# Antibody design against a BsuPI-related putative proteinase inhibitor

The target was a BsuPI-related putative proteinase inhibitor from Petroclostridium.

Target sequence: MHVPKKYIKMTDLGAKPQYDAAMMEEGLYESLILNNYQFRRNSLLKILLVKVNLGCKEAELHYNTGQRYEFVIKDRMNTEKWKWSVGKEFVPIDESLALEVGKSKVYSALWRIPKDSEPGIYMLEGWNTAEQLKDKKLKVRFNVIP

Starting Fv, with heavy (HC) and light (LC) chains each numbered sequentially: VH: EVQLVESGGGLIQPGGSLRLSCAASGFTFSYFLMSWVRQAPGKGLEWVSVILLDGRAYYADSVKGRFTISRDNSKNTLYLQMNSLRAEDTAVYYCARMRILPGLDVWGQGTTVTVSS VL: DIQLTQSPSFLSASVGDRVTITCRASQGVSYFLAWYQQKPGKAPKLLIYAVDFLQSGVPSRFSGSGSGTEFTLTISSLQPEDFATYYCLHNYLESTFGLGTKVEIK

Predicted starting complex, target first:
Amino acid sequence: MHVPKKYIKMTDLGAKPQYDAAMMEEGLYESLILNNYQFRRNSLLKILLVKVNLGCKEAELHYNTGQRYEFVIKDRMNTEKWKWSVGKEFVPIDESLALEVGKSKVYSALWRIPKDSEPGIYMLEGWNTAEQLKDKKLKVRFNVIP
Amino acid sequence: EVQLVESGGGLIQPGGSLRLSCAASGFTFSYFLMSWVRQAPGKGLEWVSVILLDGRAYYADSVKGRFTISRDNSKNTLYLQMNSLRAEDTAVYYCARMRILPGLDVWGQGTTVTVSS
Amino acid sequence: DIQLTQSPSFLSASVGDRVTITCRASQGVSYFLAWYQQKPGKAPKLLIYAVDFLQSGVPSRFSGSGSGTEFTLTISSLQPEDFATYYCLHNYLESTFGLGTKVEIK
Repeated sequence: MHVPKKYIKMTDLGAKPQYDAAMMEEGLYESLILNNYQFRRNSLLKILLVKVNLGCKEAELHYNTGQRYEFVIKDRMNTEKWKWSVGKEFVPIDESLALEVGKSKVYSALWRIPKDSEPGIYMLEGWNTAEQLKDKKLKVRFNVIP
Repeated sequence: EVQLVESGGGLIQPGGSLRLSCAASGFTFSYFLMSWVRQAPGKGLEWVSVILLDGRAYYADSVKGRFTISRDNSKNTLYLQMNSLRAEDTAVYYCARMRILPGLDVWGQGTTVTVSS
Repeated sequence: DIQLTQSPSFLSASVGDRVTITCRASQGVSYFLAWYQQKPGKAPKLLIYAVDFLQSGVPSRFSGSGSGTEFTLTISSLQPEDFATYYCLHNYLESTFGLGTKVEIK
């Protein structure tokens, strides 16, 4: 069985606006998805991070804490406007989790865009916190309008 | 513009074979899963097959062993080889672009296959 | 194998009505549930994916909801162009369509 080994950024994929990014490495498919590409201030932004084992063997993912995923939103000046984990606590326990062939994990979060947000382009970054994946961040741009 | 254009449909006798093609444009074909979906006259949609990025494929039970999905990424083309055709294979066959989410987001116009004596 | 049961199979409604269509899965489908609209002679059109995510270009009168095994497509105020057949889809590695719900003019 052949499994693609290349990292693929789905945001490069065509003429239509893309509300998501995806990558696949060693049979693990990950996708970061927003519910829109344009939002008014004070509206609700919904995020999904999807991980699917499309490979030929079980994936073992090692975590140093109870945290499984992270989301960060930055403005066009690269200033962090939101980080999902802020104000949350995670057990400090190492754990390895198996993701069997054909199985998935889906993580979600909501962010209410602040009423005083500057209009313009923002970047959502999302990633799985497993040691194998923490440096493989997905990025999706979106626009905030008044 | 993202487009999918099916071709290769026609009239064929039971037991015959037919090969459908789907030409893709406006996106990086090799980054997407691809599916075939069919619709018999007056009936609902029926998923037929999907091909993964690594070439593995899944099939509906109604077509296993008779149909083969394949792709040629250098030509941006998806194929469906249909063998041992039966009357119940009569349908419009749609090509669709796929990711696990959002699913089947872009569809072709369909090509008609009629299996009749 | 996952089976999807749509209800009703047929619905008669007037312009301006709130319309609700239900899809029940034989087992949990997580976020892998989508809704499609199809008009005669045309390819299906994606409306809603991931249960409640609105596809680009789809009017905001369409919405999705549900979790686990029960899912709903809602049209808040039916328009003349919304008379069509609607399908739910469980879309994963293998996929399954519901049998469809035809929405007609009362």

All structures and effects below were computational predictions, and none was confirmed by experiment.

## CDR-L2 and the other contact loops

Variant HC D54Y/LC F53N had lower predicted target affinity than the reference (the best design so far, here the starting Fv). In CDR-L2, LC Phe53 had rested against target Ile33, Leu34, Asn35, Lys46 and Leu48, whereas the small, polar asparagine only grazed Ile33, Leu34 and Asn35. In CDR-H2, HC Tyr54 kept the aspartate's contact with target Pro4 and added Val3. Uncovering a largely nonpolar patch seemed the likelier cause of the decline, although neither change was tested alone.

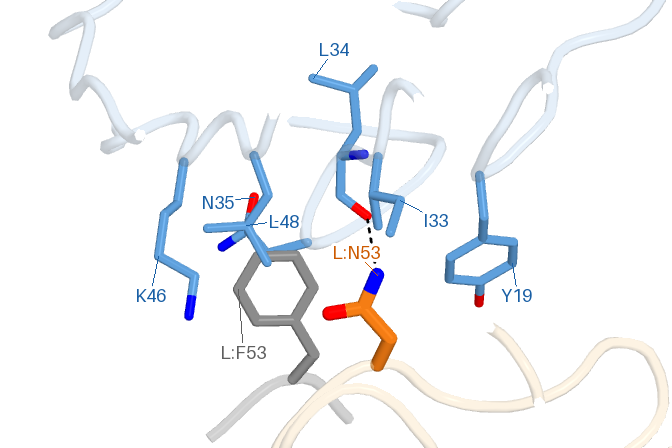
LC F53N is shown with the old side chain in gray, the new one in orange, and target Tyr19, Ile33, Leu34, Asn35, Lys46 and Leu48 in blue. In every panel, a dashed line is a polar contact in that particular model; the description keeps to bonds found in a majority of the models.

The HC T28N/LC Y49W mutant was expected to bind the target about as well as the reference. HC Thr28 in CDR-H1 had only brushed target Leu13, and asparagine found no lasting partner. The framework residue LC Tyr49 had been marginally in reach of target Tyr19, Ile33 and Leu34, and the larger tryptophan settled against Tyr19 and Ile33. The added contact brought no net benefit in this pairing, and neither change was kept.

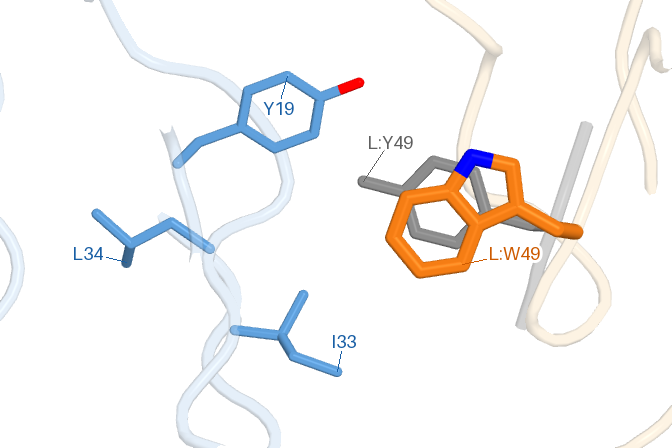
LC Y49W is shown beside target Tyr19, Ile33 and Leu34.

With LC S30M/F53V, predicted binding suffered. Methionine at LC 30 in CDR-L1 made fuller contact with target Val106 than serine had. Valine at LC 53 met target Tyr19, Ile33 and Asn35 but gave up Leu34, Lys46 and Leu48, while HC Ile100 moved from target Val52 to Leu54. The pairing left the cause uncertain, but it suggested that a short branched side chain, even a hydrophobic one, could not span the surface covered by the phenyl ring.

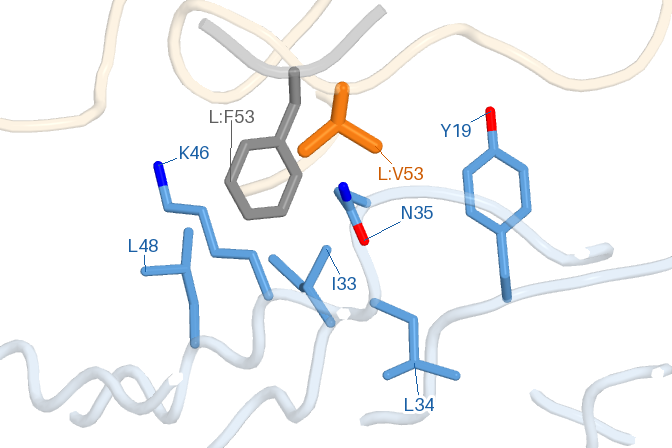
LC F53V is shown with target Tyr19, Ile33, Leu34, Asn35, Lys46 and Leu48.

Variant HC R56M/LC A50M had far lower predicted affinity than the reference. HC Arg56 in CDR-H2 had hydrogen-bonded to the backbone of target Leu54 and Gly55, and LC Ala50 in CDR-L2 had lightly touched target Leu48. The mutant could not be placed reliably on the target, so its contacts were unknown. A methionine side chain could not have replaced arginine's hydrogen bonds, and it may have been too bulky for the alanine's space. Either change, or both, could have been responsible.

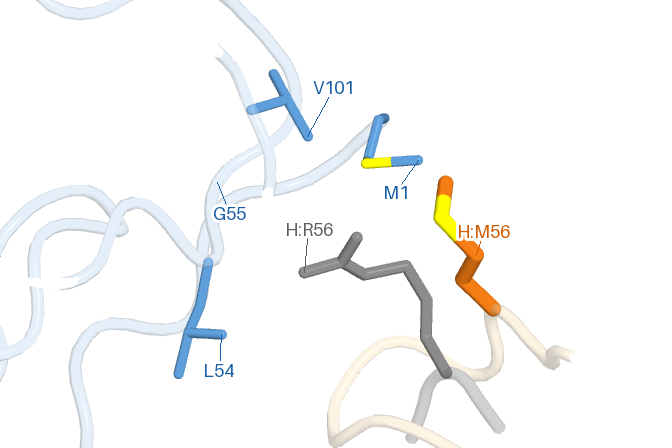
HC R56M is shown near target Met1, Leu54, Gly55 and Val101.

## CDR-H3 and the light-chain aromatics

The HC I100P mutant was predicted to bind the target more avidly than the reference. Proline in CDR-H3 lay against target Tyr29 and Val52, just as isoleucine had, and LC Tyr92 in CDR-L3 gained a hydrogen bond to the backbone of target Lys103. Since the local partners were unchanged, the benefit may have come from proline's ring holding the loop in a suitable shape while still offering a nonpolar surface. This mutant became the reference.

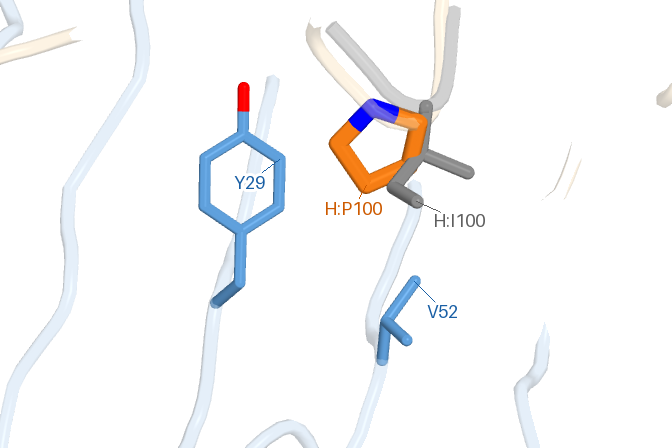
HC I100P is shown against target Tyr29 and Val52.

In the case of LC F53W, modelled binding weakened. Tryptophan retained phenylalanine's contacts with target Ile33, Leu34, Asn35, Lys46 and Leu48 and also reached Ile47, so the contacts alone did not explain the loss. The larger indole may have fitted the patch less comfortably. Together with the asparagine and valine mutants, this pointed to a preference for the size and shape of phenylalanine, which stayed in place.

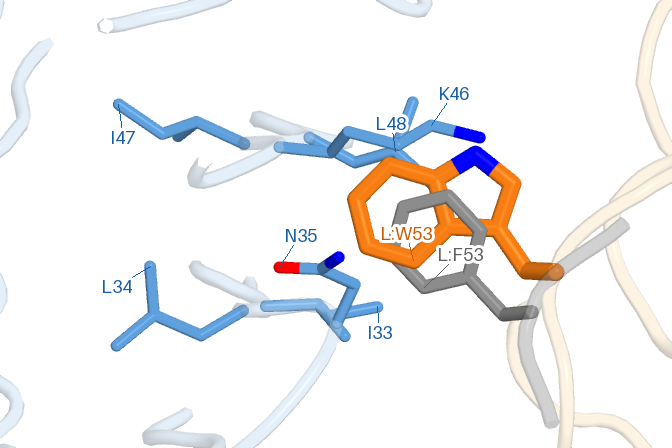
LC F53W is shown among target Ile33, Leu34, Asn35, Lys46, Ile47 and Leu48.

Variant HC P100I/LC Y92D had lower computed affinity than the reference. The restored HC Ile100 still met target Tyr29 and Val52. LC Tyr92 had lain across target Val52, Gly102 and Ser104 and hydrogen-bonded to the backbone from Gly102 to Ser104, whereas aspartate kept only a faint contact with Ser104. Undoing the favorable proline could by itself have produced a decline, so the cost of the aspartate, if any, remained unclear.

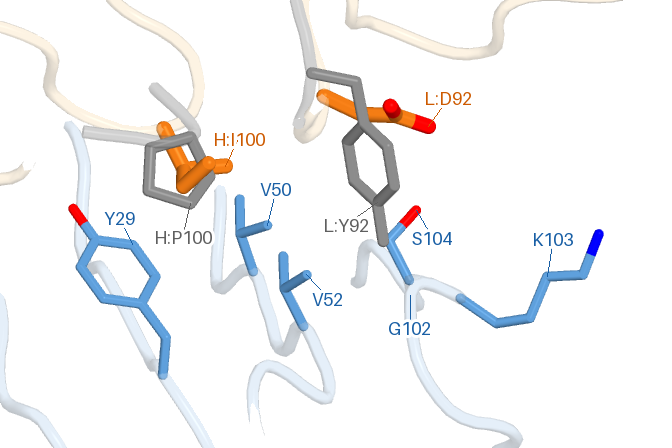
HC P100I/LC Y92D is shown with target Tyr29, Val50, Val52, Gly102, Lys103 and Ser104.

## CDR-L1 and the hydrophobic strands

The LC S30N mutant was expected to bind much as the reference did. Serine had skimmed target Val106, and asparagine skimmed both Ser104 and Val106. Exchanging one small polar residue for another apparently mattered little at such a loosely engaged position, and the reference kept its serine.

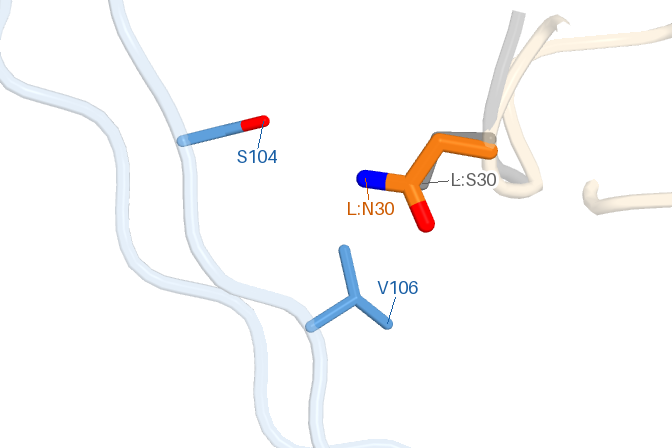
LC S30N is shown next to target Ser104 and Val106.

For LC Y31L, predicted binding suffered. Leucine at this CDR-L1 position contacted target Leu48 and Val106, as tyrosine had, while on the other chain HC Tyr31 lost its contact with target Met10. The local contacts offered no clear explanation. Tyrosine's flat ring or its hydroxyl may have suited these strands in a way that an aliphatic side chain could not.

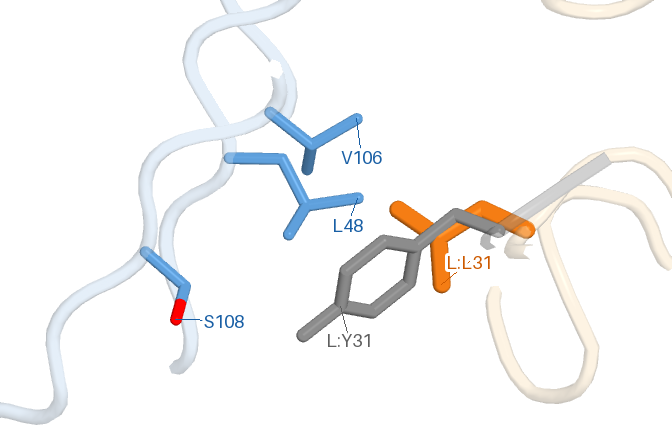
LC Y31L is shown with target Leu48, Val106 and Ser108.

Variant HC P100W/LC Y92T had much lower predicted affinity than the reference. Tryptophan at HC 100 reached target Leu54 as well as Tyr29 and Val52. Threonine at LC 92 made no persistent contact, giving up tyrosine's packing and backbone hydrogen bonds. Replacing the compact proline with a bulky residue may have disturbed CDR-H3, but that effect could not be separated from the light-chain change.

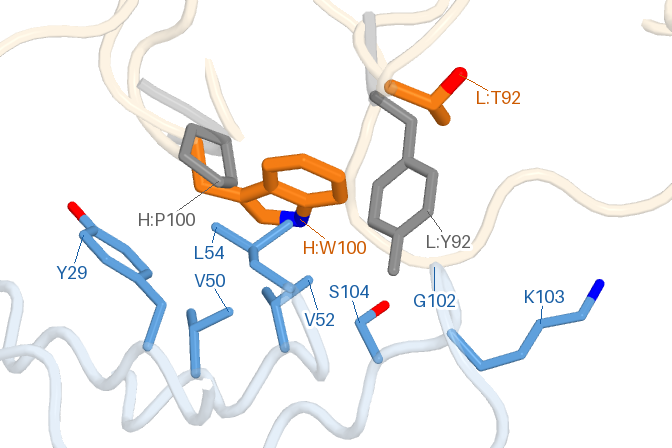
HC P100W/LC Y92T is shown with target Tyr29, Val50, Val52, Leu54 and Gly102 to Ser104.

The HC L101P mutant was predicted to bind far less avidly than the reference. Leucine in CDR-H3 had bridged target Ile33 and Val50, and proline reached only Ile33. The effects spread: HC Pro100 lost target Val52, and HC Arg99 lost its salt bridge to target Asp20 while gaining contact with Tyr19. HC Leu53 slid from target Met24 to Met23, and HC Arg56 came against target Gly55. A second consecutive proline probably distorted the loop as well as shortening its hydrophobic reach.

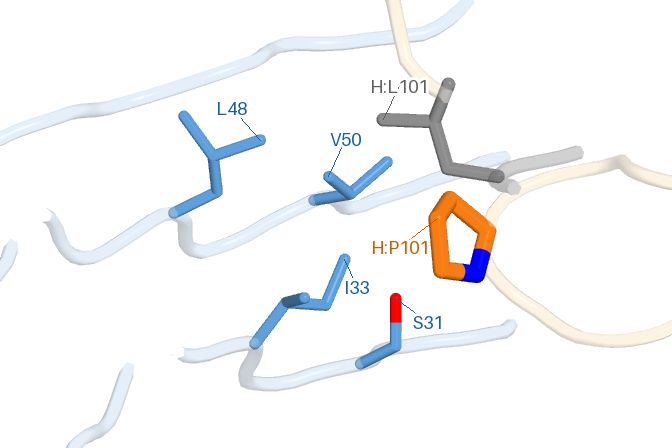
HC L101P is shown near target Ser31, Ile33, Leu48 and Val50.

With LC Y31E, computed binding declined. Glutamate stayed against target Val106 but lost Leu48. A charged carboxylate was probably a poor match for these nonpolar side chains. Because leucine had also fallen short here, the simplest inference was that the position benefited from tyrosine itself.

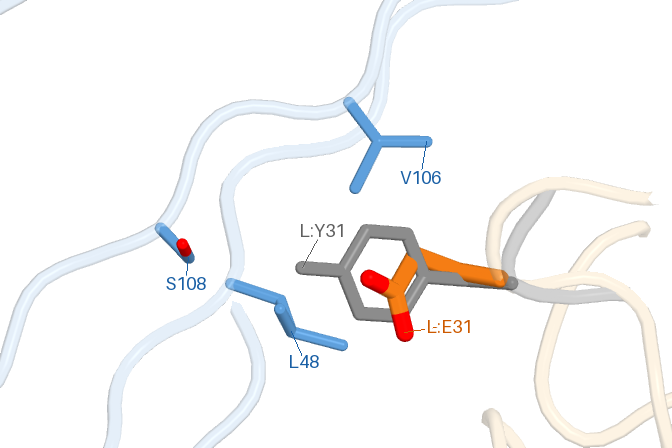
LC Y31E is shown beside target Leu48, Val106 and Ser108.

## CDR-H2, CDR-H3 and CDR-L3

Variant HC L53M had predicted affinity similar to that of the reference. Leucine and methionine in CDR-H2 both leaned on target Met24. The two nonpolar side chains, of comparable volume, appeared interchangeable for this contact, and leucine was retained.

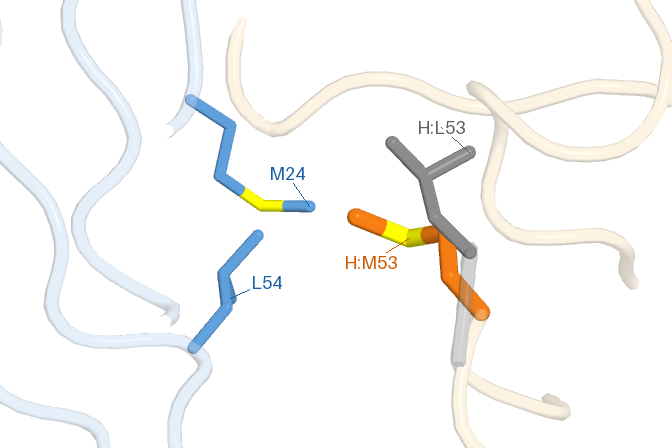
HC L53M is shown with target Met24 and Leu54.

The HC R99S mutant was expected to bind much less avidly than the reference. Arginine in CDR-H3 had formed a salt bridge with target Asp20 and lain against Tyr29, whereas serine only just reached Tyr29. The antibody shifted on the target, separating HC Tyr31 from target Met10 and LC Ser56 from target Tyr19. Arginine's length and positive charge therefore seemed to help set the orientation of the whole Fv.

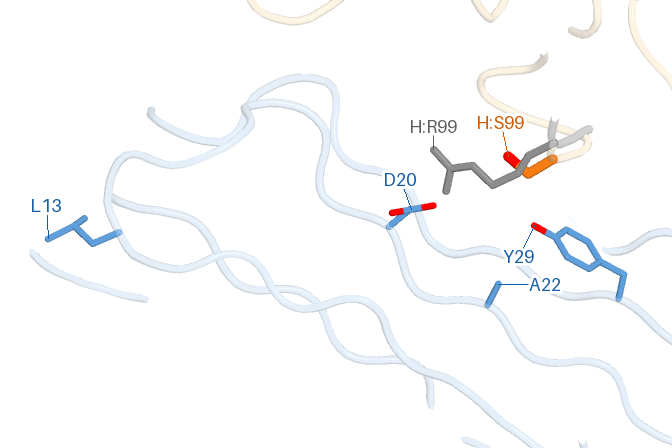
HC R99S is shown with target Leu13, Asp20, Ala22 and Tyr29.

With HC P102M/LC Y92A, predicted binding improved. HC Pro102 in CDR-H3 had hardly reached target Asp20, while methionine fitted against both Asp20 and Ile33. Alanine at LC 92 gave up all of tyrosine's lasting contacts. Elsewhere, HC Leu101 gained target Leu48 and Val106, and LC Tyr49 lost target Ile33. Methionine may have filled unused space, and either change may have let HC Leu101 settle further onto the strands, so neither could be credited alone. The hydrogen bonds of LC Tyr92 were evidently dispensable in this setting. Both changes were carried forward.

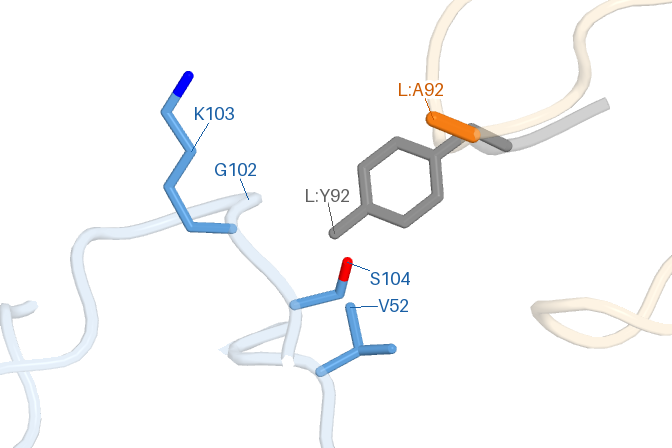
LC Y92A is shown beside target Val52, Gly102, Lys103 and Ser104.

## The whole interface

The best design overall was HC I100P/HC P102M/LC Y92A. It was predicted to bind far better than the starting Fv, and its interface was modelled with confidence.

Final sequence: VH: EVQLVESGGGLIQPGGSLRLSCAASGFTFSYFLMSWVRQAPGKGLEWVSVILLDGRAYYADSVKGRFTISRDNSKNTLYLQMNSLRAEDTAVYYCARMRPLMGLDVWGQGTTVTVSS VL: DIQLTQSPSFLSASVGDRVTITCRASQGVSYFLAWYQQKPGKAPKLLIYAVDFLQSGVPSRFSGSGSGTEFTLTISSLQPEDFATYYCLHNALESTFGLGTKVEIK

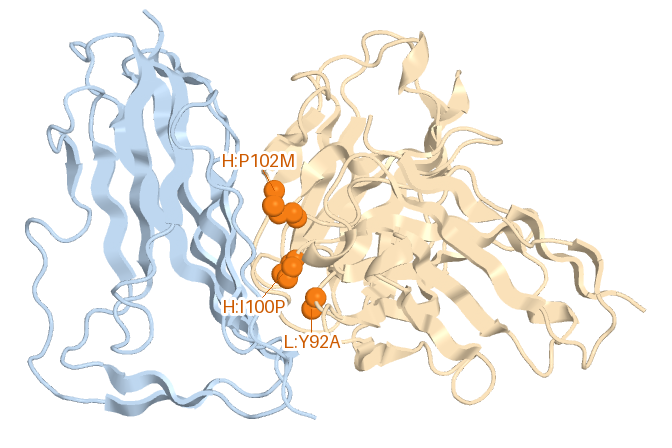
The final complex is shown with the target in pale blue, the antibody in pale orange, and side chains that differ from the start as orange spheres.

The predictions favored a CDR-H3 that paired a charged anchor with nonpolar coverage of the target's strands. That meant arginine at HC 99 for target Asp20, compact proline at HC 100 against target Tyr29 and Val52, and leucine at HC 101 across target Ile33, Leu48, Val50 and Val106. Methionine at HC 102 was favored in combination with alanine at LC 92.

On the light chain, the predictions favored particular aromatics: Phe53 over the patch around target Ile33 and Leu48, and LC Tyr31 on target Leu48 and Val106, with a hydrogen bond to Ser108 in the final model. The backbone hydrogen bonds from HC Arg56 and the salt bridge between LC Asp52 and target Lys46 also persisted, although neither was tested in isolation. HC 53 accepted leucine or methionine, and LC 30 serine or asparagine.

The predictions argued against serine at HC 99, proline at HC 101, leucine or glutamate at LC 31, and tryptophan at LC 53. Paired changes that shrank LC Phe53 or removed HC Pro100 also fared poorly, as did HC R56M/LC A50M. Extra contact alone was an unreliable guide, since every tryptophan tried added packing and none of those mutants improved predicted binding.